Interviewer: The target is a DUF6036 domain-containing protein from Verrucomicrobiota.

Target sequence: MTMDDVTLRVIDALNASGSAYMLVGSISSNLYGIPRSTKDADFVVQVEGDLSPAFYQRLGNDFEIEPQLKFETNTGRLKREMTFRGTPFTVELFRLSNDEFDQERFRRRVAVSLLGRQTFVPQPEDVIVMKLRWFREKDQPDIRNVMAVQRGKLDWQYIEGWCERLGKTNLMERIRNSVPKI

Starting binder: QKTYRIPEDASFLVIDRKGKKIHLKNPDELQKFANEELKKGYSFELIAFDKNGRELFATLVKPENQ

In silico complex, binder last:
């Protein structure tokens, strides 16, 4: 059982549930940048309360579901944590918030094929902006790699506009200036 | 950064920077309030209660770099 296999199990269950969602975090940045291994799959789900009992039934006993939500004080986000039994693999289901950027990113999500499944991911500009917003130094390579691989495909006016609104212009430019030039 | 466990039926008291007390009836209301305060750069006190009104935890929620 790989992290890809675990991620596909969750994608299949979310697709069957009919809930709107997107796959975020390092798996989404891997799609647009330079892939790296991860032990986490992160999803944003549009729900009032929680996903249905049928969703959790589809996952089955292979997943250990944390019985309580977790509240992250630095971001104000709510999540449900799950672990695939007998592995270090973790899945986090974040509730879509009313935050302006969270809503914009979700509205702009795109359908992609990932490992033979249809799923939904943020656009590459929104991957960059989200990682700048709650930036940790470990996020720098992910951002840099998306900028480098996407190059002229990025809507920089969009990125710059959100960075201005979020107070992240200087950080964004530091990382942008670190991208190798041709 | 700190992560707290919250039951689905929890309620909350928040106290903003000006001392105003606001009761929040569920975790979704907490998320909405926290998002608005944190994007403005404001801290707030948070007290969580179980369905029986017993205190689960109390903390100061603050934006990055405070």
């Amino acid at each position: 059982m790989t992290m890809d296999d675990v991620t596909l199990r969750v994608i299949d269950a979310l697709n069957a549930s009919g809930s709107a969602y997107m796959l975020v975090g390092s798996i989404s940045s891997n799609l647009y940048g330079i892939p790296r291994s991860t032990k986490d799959a992160d999803f944003v789900v549009q729900v009032e309360g929680d996903l249905s009992p049928a969703f959790y039934q589809r996952l089955g006993n292979d997943f250990e579901i944390e019985p309580q939500l977790k509240f992250e004080t630095n971001t104000g986000r709510l999540k449900r944590e799950m672990t695939f039994r007998g592995t270090p693999f973790t899945v986090e289901l974040f509730r879509l918030s009313n935050d302006e950027f969270d809503q914009e990113r979700f509205r702009r999500r795109v359908a992609v094929s990932l490992l033979g499944r249809q799923t939904f991911v943020p656009q590459p500009e929104d991957v960059i902006v989200m990682k700048l917003r709650w930036f940790r130094e470990k996020d720098q390579p992910d951002i840099r790699n998306v900028m480098a691989v996407q190059r002229g495909k990025l809507d920089w006016q969009y990125i710059e506009g959100w960075c201005e609104r979020l107070g992240k212009t200087n950080l964004m430019e530091r990382i942008r200036n670190s991208v190798p030039k041709i | 950064q700190k992560t707290y466990r919250i039951p689905e039926d929890a309620s909350f008291l928040v106290i903003d920077r000006k001392g105003k007390k606001i009761h929040l009836k569920n975790p979704d209301e907490l998320q909405k309030f926290a998002n608005e305060e944190l994007k403005k750069g404001y801290s707030f006190e948070l007290i969580a209660f179980d369905k029986n009104g017993r205190e689960l935890f109390a903390t100061l929620v603050k934006p990055e770099n405070q």

All structures and binding effects here are computed, not measured.

True or false: relative to the starting binder, our template, I6->V + L30->Y would favor binding.

Designer: False; it is predicted to disfavor binding strongly. In the template, binder strand residue I6 pairs its backbone with target L69, and both I6 and helix residue L30 rest against target F71. The mutant has no reliably modelled placement. A bulky tyrosine may crowd F71, but this pair cannot separate the replacements.

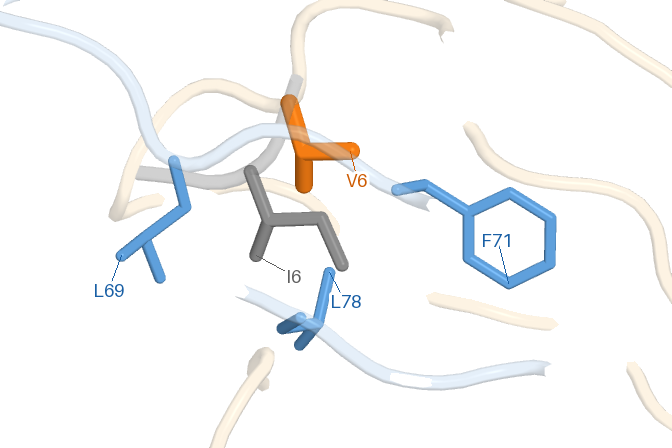
I6->V near target L69, F71 and L78, with the old side chain gray, the new one orange and target residues blue. The close-ups each come from a single predicted structure, whose polar contacts are dashed; the description keeps to bonds found in a majority of the models.

Interviewer: Does the R5->Y + Q31->K mutant hold onto the target as well as the template?

Designer: No, it is predicted to hold on far less well. On the binder's strand, tyrosine still lies against target Q68 and K70 but cannot form arginine's salt bridge with target E66. On the helix, lysine gives up glutamine's hydrogen bond to the target's L78 backbone and its contact with S97, bonding to the L96 backbone instead. Either change could be responsible.

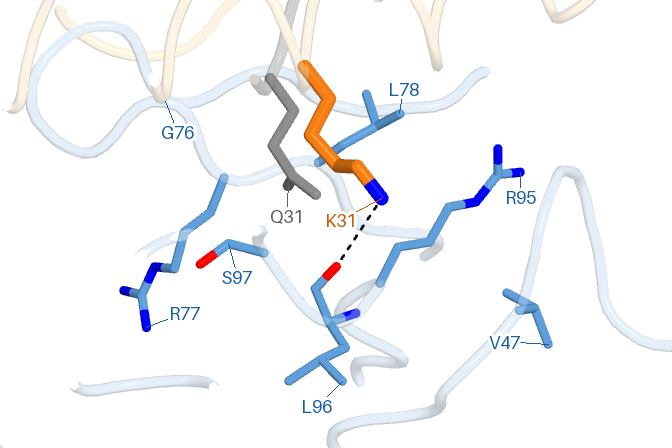
Q31->K among target R77, L78, L96 and S97.

Interviewer: Rate I6->K + E36->S as a modification to binding.

Designer: Very harmful, most likely, and the model finds no dependable binding position. Binder E36, on the helix, only grazed target N98, whereas I6 lay against target F71. I suspect the charged lysine suits that hydrophobic spot poorly, though neither replacement appears alone.

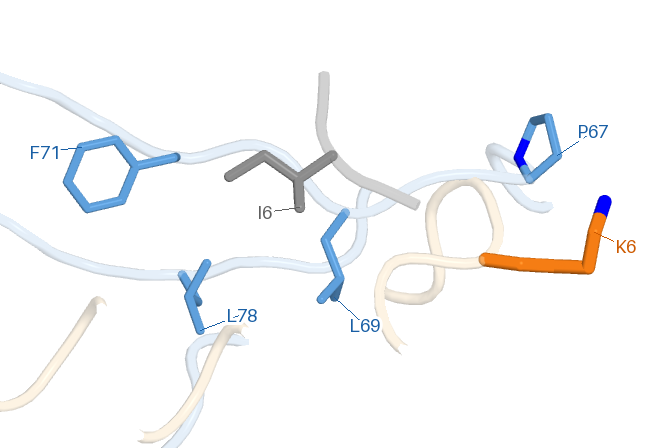
I6->K laid onto the template's pose, near target L69, F71 and L78.

Interviewer: How would you describe the impact of K2->R + N35->Q?

Designer: Positive, by prediction, so this mutant becomes the template. Binder position 2, in the N-terminal loop, keeps the same backbone hydrogen bonds with target T73. On the helix, glutamine retains asparagine's hydrogen bond to target S97 and trades contact with D99 for contact with G76 and a hydrogen bond to D102. Its longer reach plausibly helps, although the arginine may contribute too.

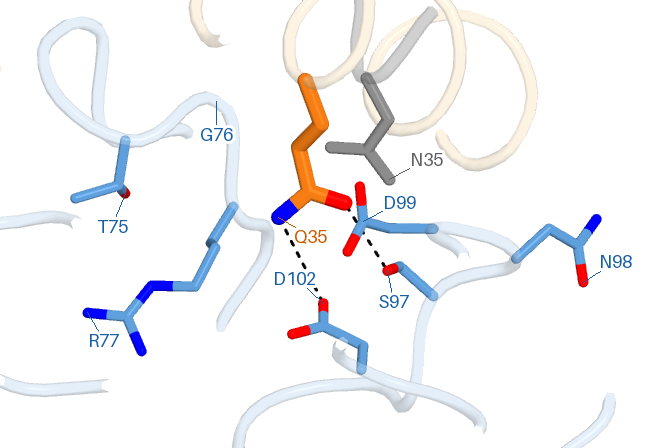
N35->Q with target G76, S97, D99 and D102.

Interviewer: True or false: relative to this template, Q1->R + Q35->R would favor binding.

Designer: False; it is expected to disfavor binding. The binder's terminal Q1 only brushed target T73 and N74, and arginine there finds no lasting partner. Binder R35 keeps the S97 hydrogen bond and forms a salt bridge with target D102, but it also approaches target R77 and R133. Repulsion from those positive neighbors may outweigh the gain.

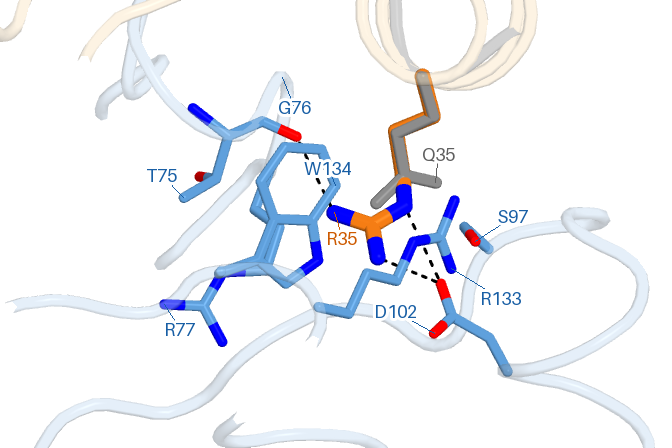
Q35->R with target R77, S97, D102, R133 and W134.

Interviewer: Does the P7->Q + E64->D mutant hold on as well as the template?

Designer: Yes, about as well in the prediction, and the template stays. Both are binder loop positions. Either residue at 7 only skims target Q68. The shorter aspartate at 64 loses glutamate's hydrogen bond to target N74, while binder Q1 gains contact there. That bond seems dispensable.

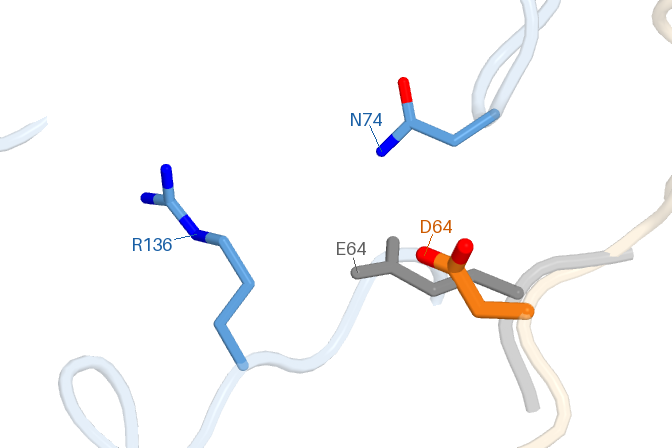
E64->D near target N74 and R136.

Interviewer: Rate R5->W + Q35->W as a modification.

Designer: Neutral, most likely, so neither is kept. Binder W5 loses the salt bridge to target E66 but lies along Q68, L69 and K70. Binder W35 swaps its hydrogen bonds with target S97 and D102 for one to the G76 backbone, and spreads across R77, M130 and R133. Broader contact may offset the lost polar bonds, or one replacement may mask the other.

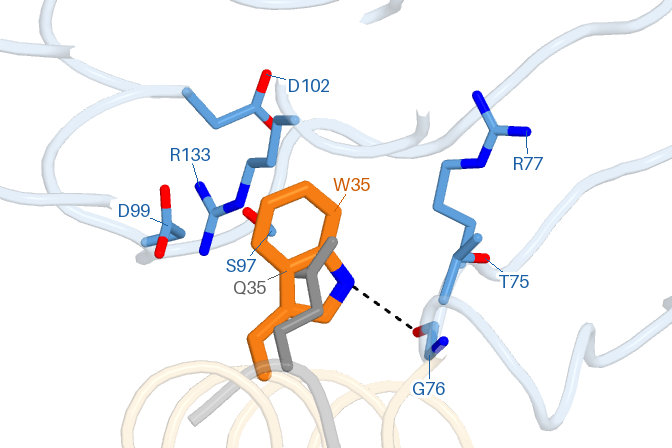
Q35->W with target G76, R77, S97, D102 and R133.

Interviewer: How would you describe the impact of E64->P?

Designer: Negligible, most likely, and the template is unchanged. Proline cannot make glutamate's hydrogen bond to target N74, but it still touches that residue and also meets target W134. As with aspartate, this position near the binder's C-terminus looks tolerant.

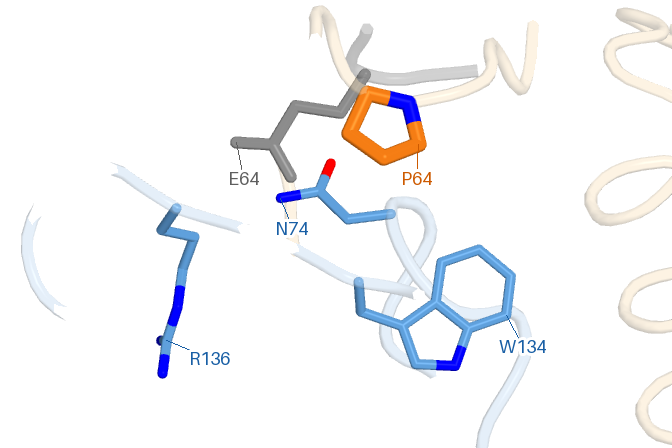
E64->P near target N74, W134 and R136.

Interviewer: True or false: relative to the template, A34->K would favor binding.

Designer: False; the prediction is a large loss. The small alanine on the binder's helix sits against target F71. Lysine still touches F71, reaches G76 and hydrogen bonds to the T73 backbone, but binder I6 loses F71 and binder Q35 loses G76. I infer that a long, charged side chain disrupts the close fit here, at a cost its new bond cannot repay.

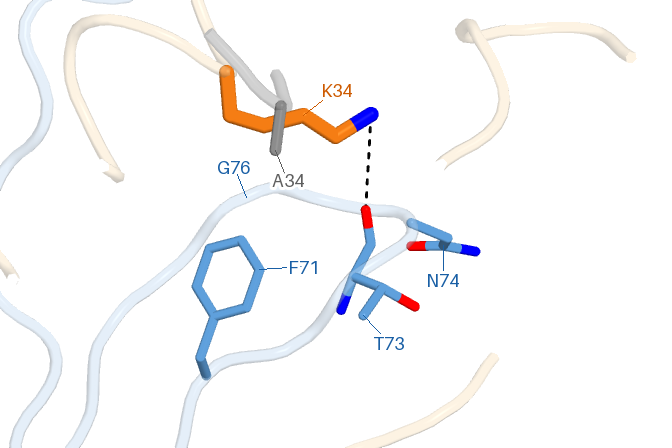
A34->K with target F71, T73, N74 and G76.

Interviewer: Does the D28->S + Q31->V mutant hold on as well as the template?

Designer: No, its predicted hold is much weaker. Both lie on the binder's helix. Serine loses aspartate's salt bridge with target R95. Valine still touches target L78 but cannot hydrogen bond to its backbone, and no longer reaches R77 or S97. Binder P27 also loses target L69 and L78, so this end of the helix seems to loosen. Both mutants that replace Q31 fare badly, though each carries another replacement.

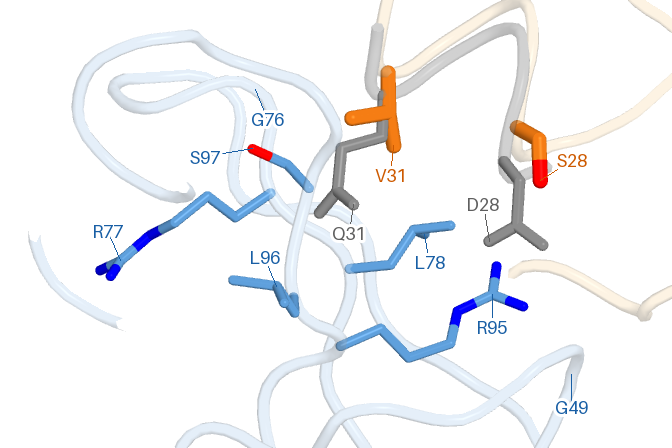
D28->S and Q31->V with target R77, L78, R95 and S97.

Interviewer: Rate Y4->E + I6->V as a modification.

Designer: Beneficial, most likely, and this is the new template. These binder strand positions keep their backbone pairing with target F71 and L69, while their side chains lose contact with T73 and F71, respectively. Meanwhile binder Q1 meets target E72, binder T3 meets F71, and binder K62 pairs its backbone with T73. Smaller side chains may let the binder settle closer, though the credit cannot be divided. Since V6 is tolerated here, L30->Y becomes the likelier culprit in the first mutant.

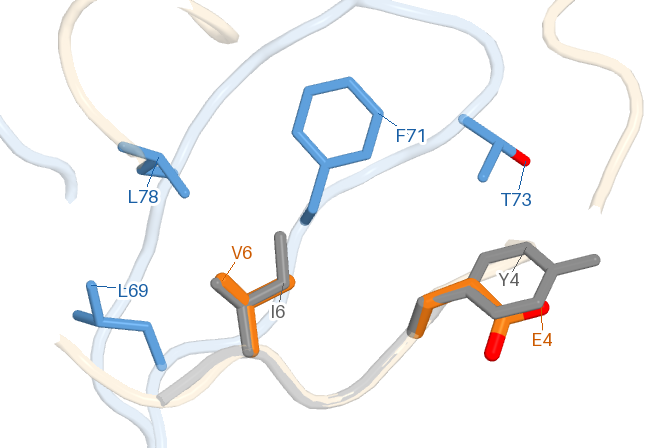
Y4->E and I6->V beside target L69, F71 and T73.

Interviewer: How would you describe the impact of R5->E + K62->R?

Designer: Negative, most likely. Binder loop position 62 keeps its backbone bond with target T73. At position 5, the salt bridge to target E66 gives way to neighboring negative charges. Repulsion is a plausible cause, especially as uncharged tryptophan was tolerated there in another pair.

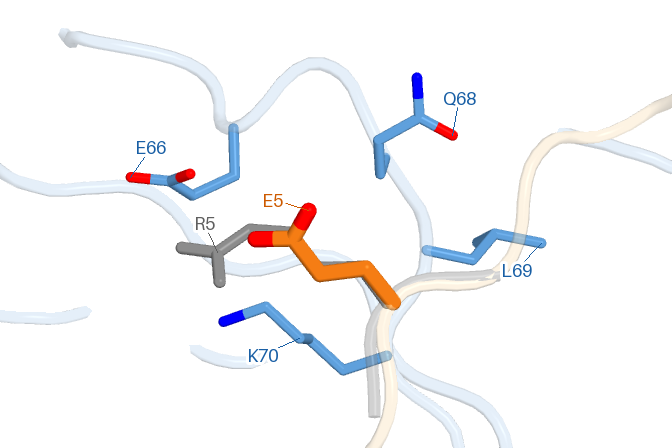
R5->E with target E66, Q68 and K70.

Interviewer: True or false: relative to the template, R2->N + K62->V would favor binding.

Designer: False; weaker binding is predicted. Binder N2 preserves the backbone bonds to target T73 and adds contact with N74. Binder V62 loses its backbone pairing with T73, while binder E64 gains one with N74. Binder Q1 and T3 also lose target E72 and F71. The binder's two ends may be shifting out of a better arrangement, through either replacement.

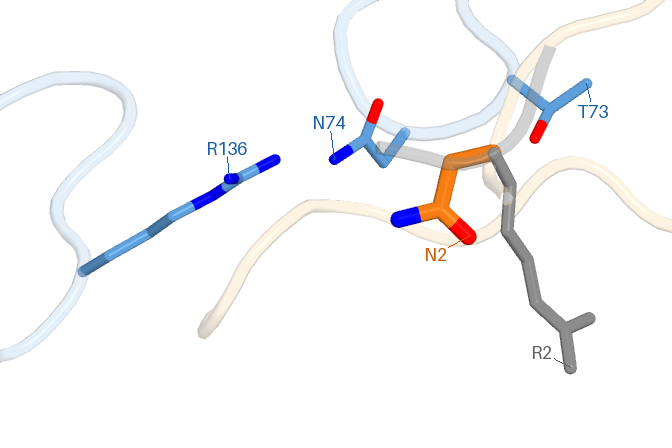
R2->N near target T73, N74 and R136.

Interviewer: Does the E8->L + D28->N mutant hold on as well as the template?

Designer: Yes, about equally well in the model, so the template stays. In the loop after the binder's first strand, leucine keeps contact with target L69 and gives up glutamate's salt bridges to R80 and R95, but also removes a negative charge near target D50. Binder N28 exchanges the R95 salt bridge for a hydrogen bond to the target's E48 backbone. The effects may cancel.

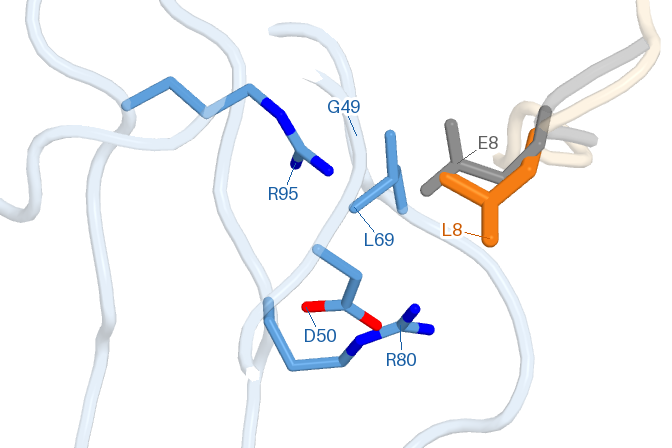
E8->L with target D50, L69, R80 and R95.

Interviewer: Rate E8->L alone as a modification.

Designer: Beneficial, most likely, and it is kept. Binder L8 rests against target L69 and D50, while binder P7 gains contact with target Q68 and binder V61 with F71. Nonpolar contact and relief from repulsion apparently outweigh the lost salt bridges. This mutant differs from the previous one only in retaining D28, which suggests that its salt bridge to target R95 is worth keeping.

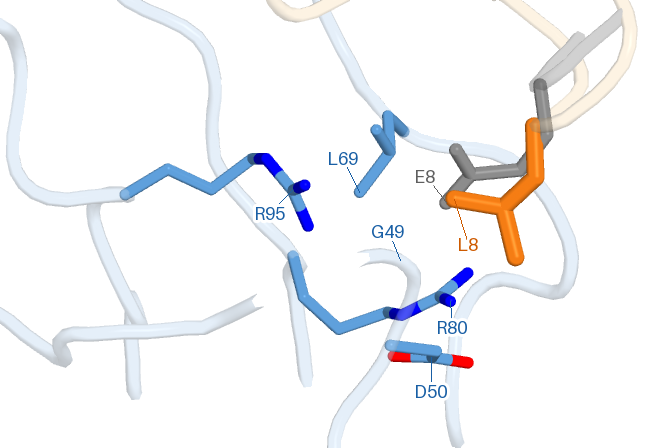
E8->L alone, near target G49, D50, L69, R80 and R95.

Interviewer: Which design comes out best?

Designer: That last mutant, which carries K2->R + Y4->E + I6->V + E8->L + N35->Q. It has a confidently modelled interface and is predicted to bind far better than the starting design.

Final binder: QRTERVPLDASFLVIDRKGKKIHLKNPDELQKFAQEELKKGYSFELIAFDKNGRELFATLVKPENQ

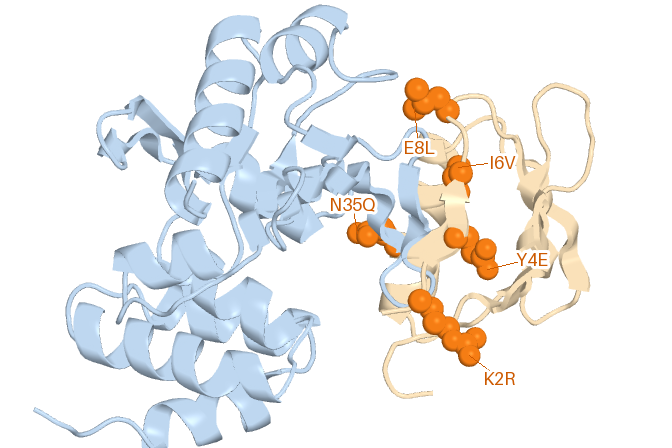
The whole final complex, with the target pale blue, the binder pale orange and side chains that differ from the start as orange spheres.

Interviewer: What does this target want from a binder?

Designer: The predictions favor backbone pairing along target L69, F71 and T73, supplied by binder positions 6, 4, 2 and 62. Smaller side chains at 4 and 6 do well together. Target F71 wants a close, largely nonpolar surround, here binder L30, A34, L46 and V61, and position 8 does better with leucine than glutamate beside target L69 and D50.

On the binder's helix, the predictions favor aspartate at 28 for target R95, glutamine at 31 for the L78 backbone, and an uncharged hydrogen-bonding residue such as glutamine at 35 for S97. Arginine at 5 suits target E66, while 7 and 64 appear tolerant.

The clearest thing to avoid is lysine at 34. On the less certain evidence of paired replacements, the predictions also disfavor tyrosine at 30, lysine at 6, lysine or valine at 31, glutamate at 5, valine at 62, and a positive charge at 35 beside the target's arginines.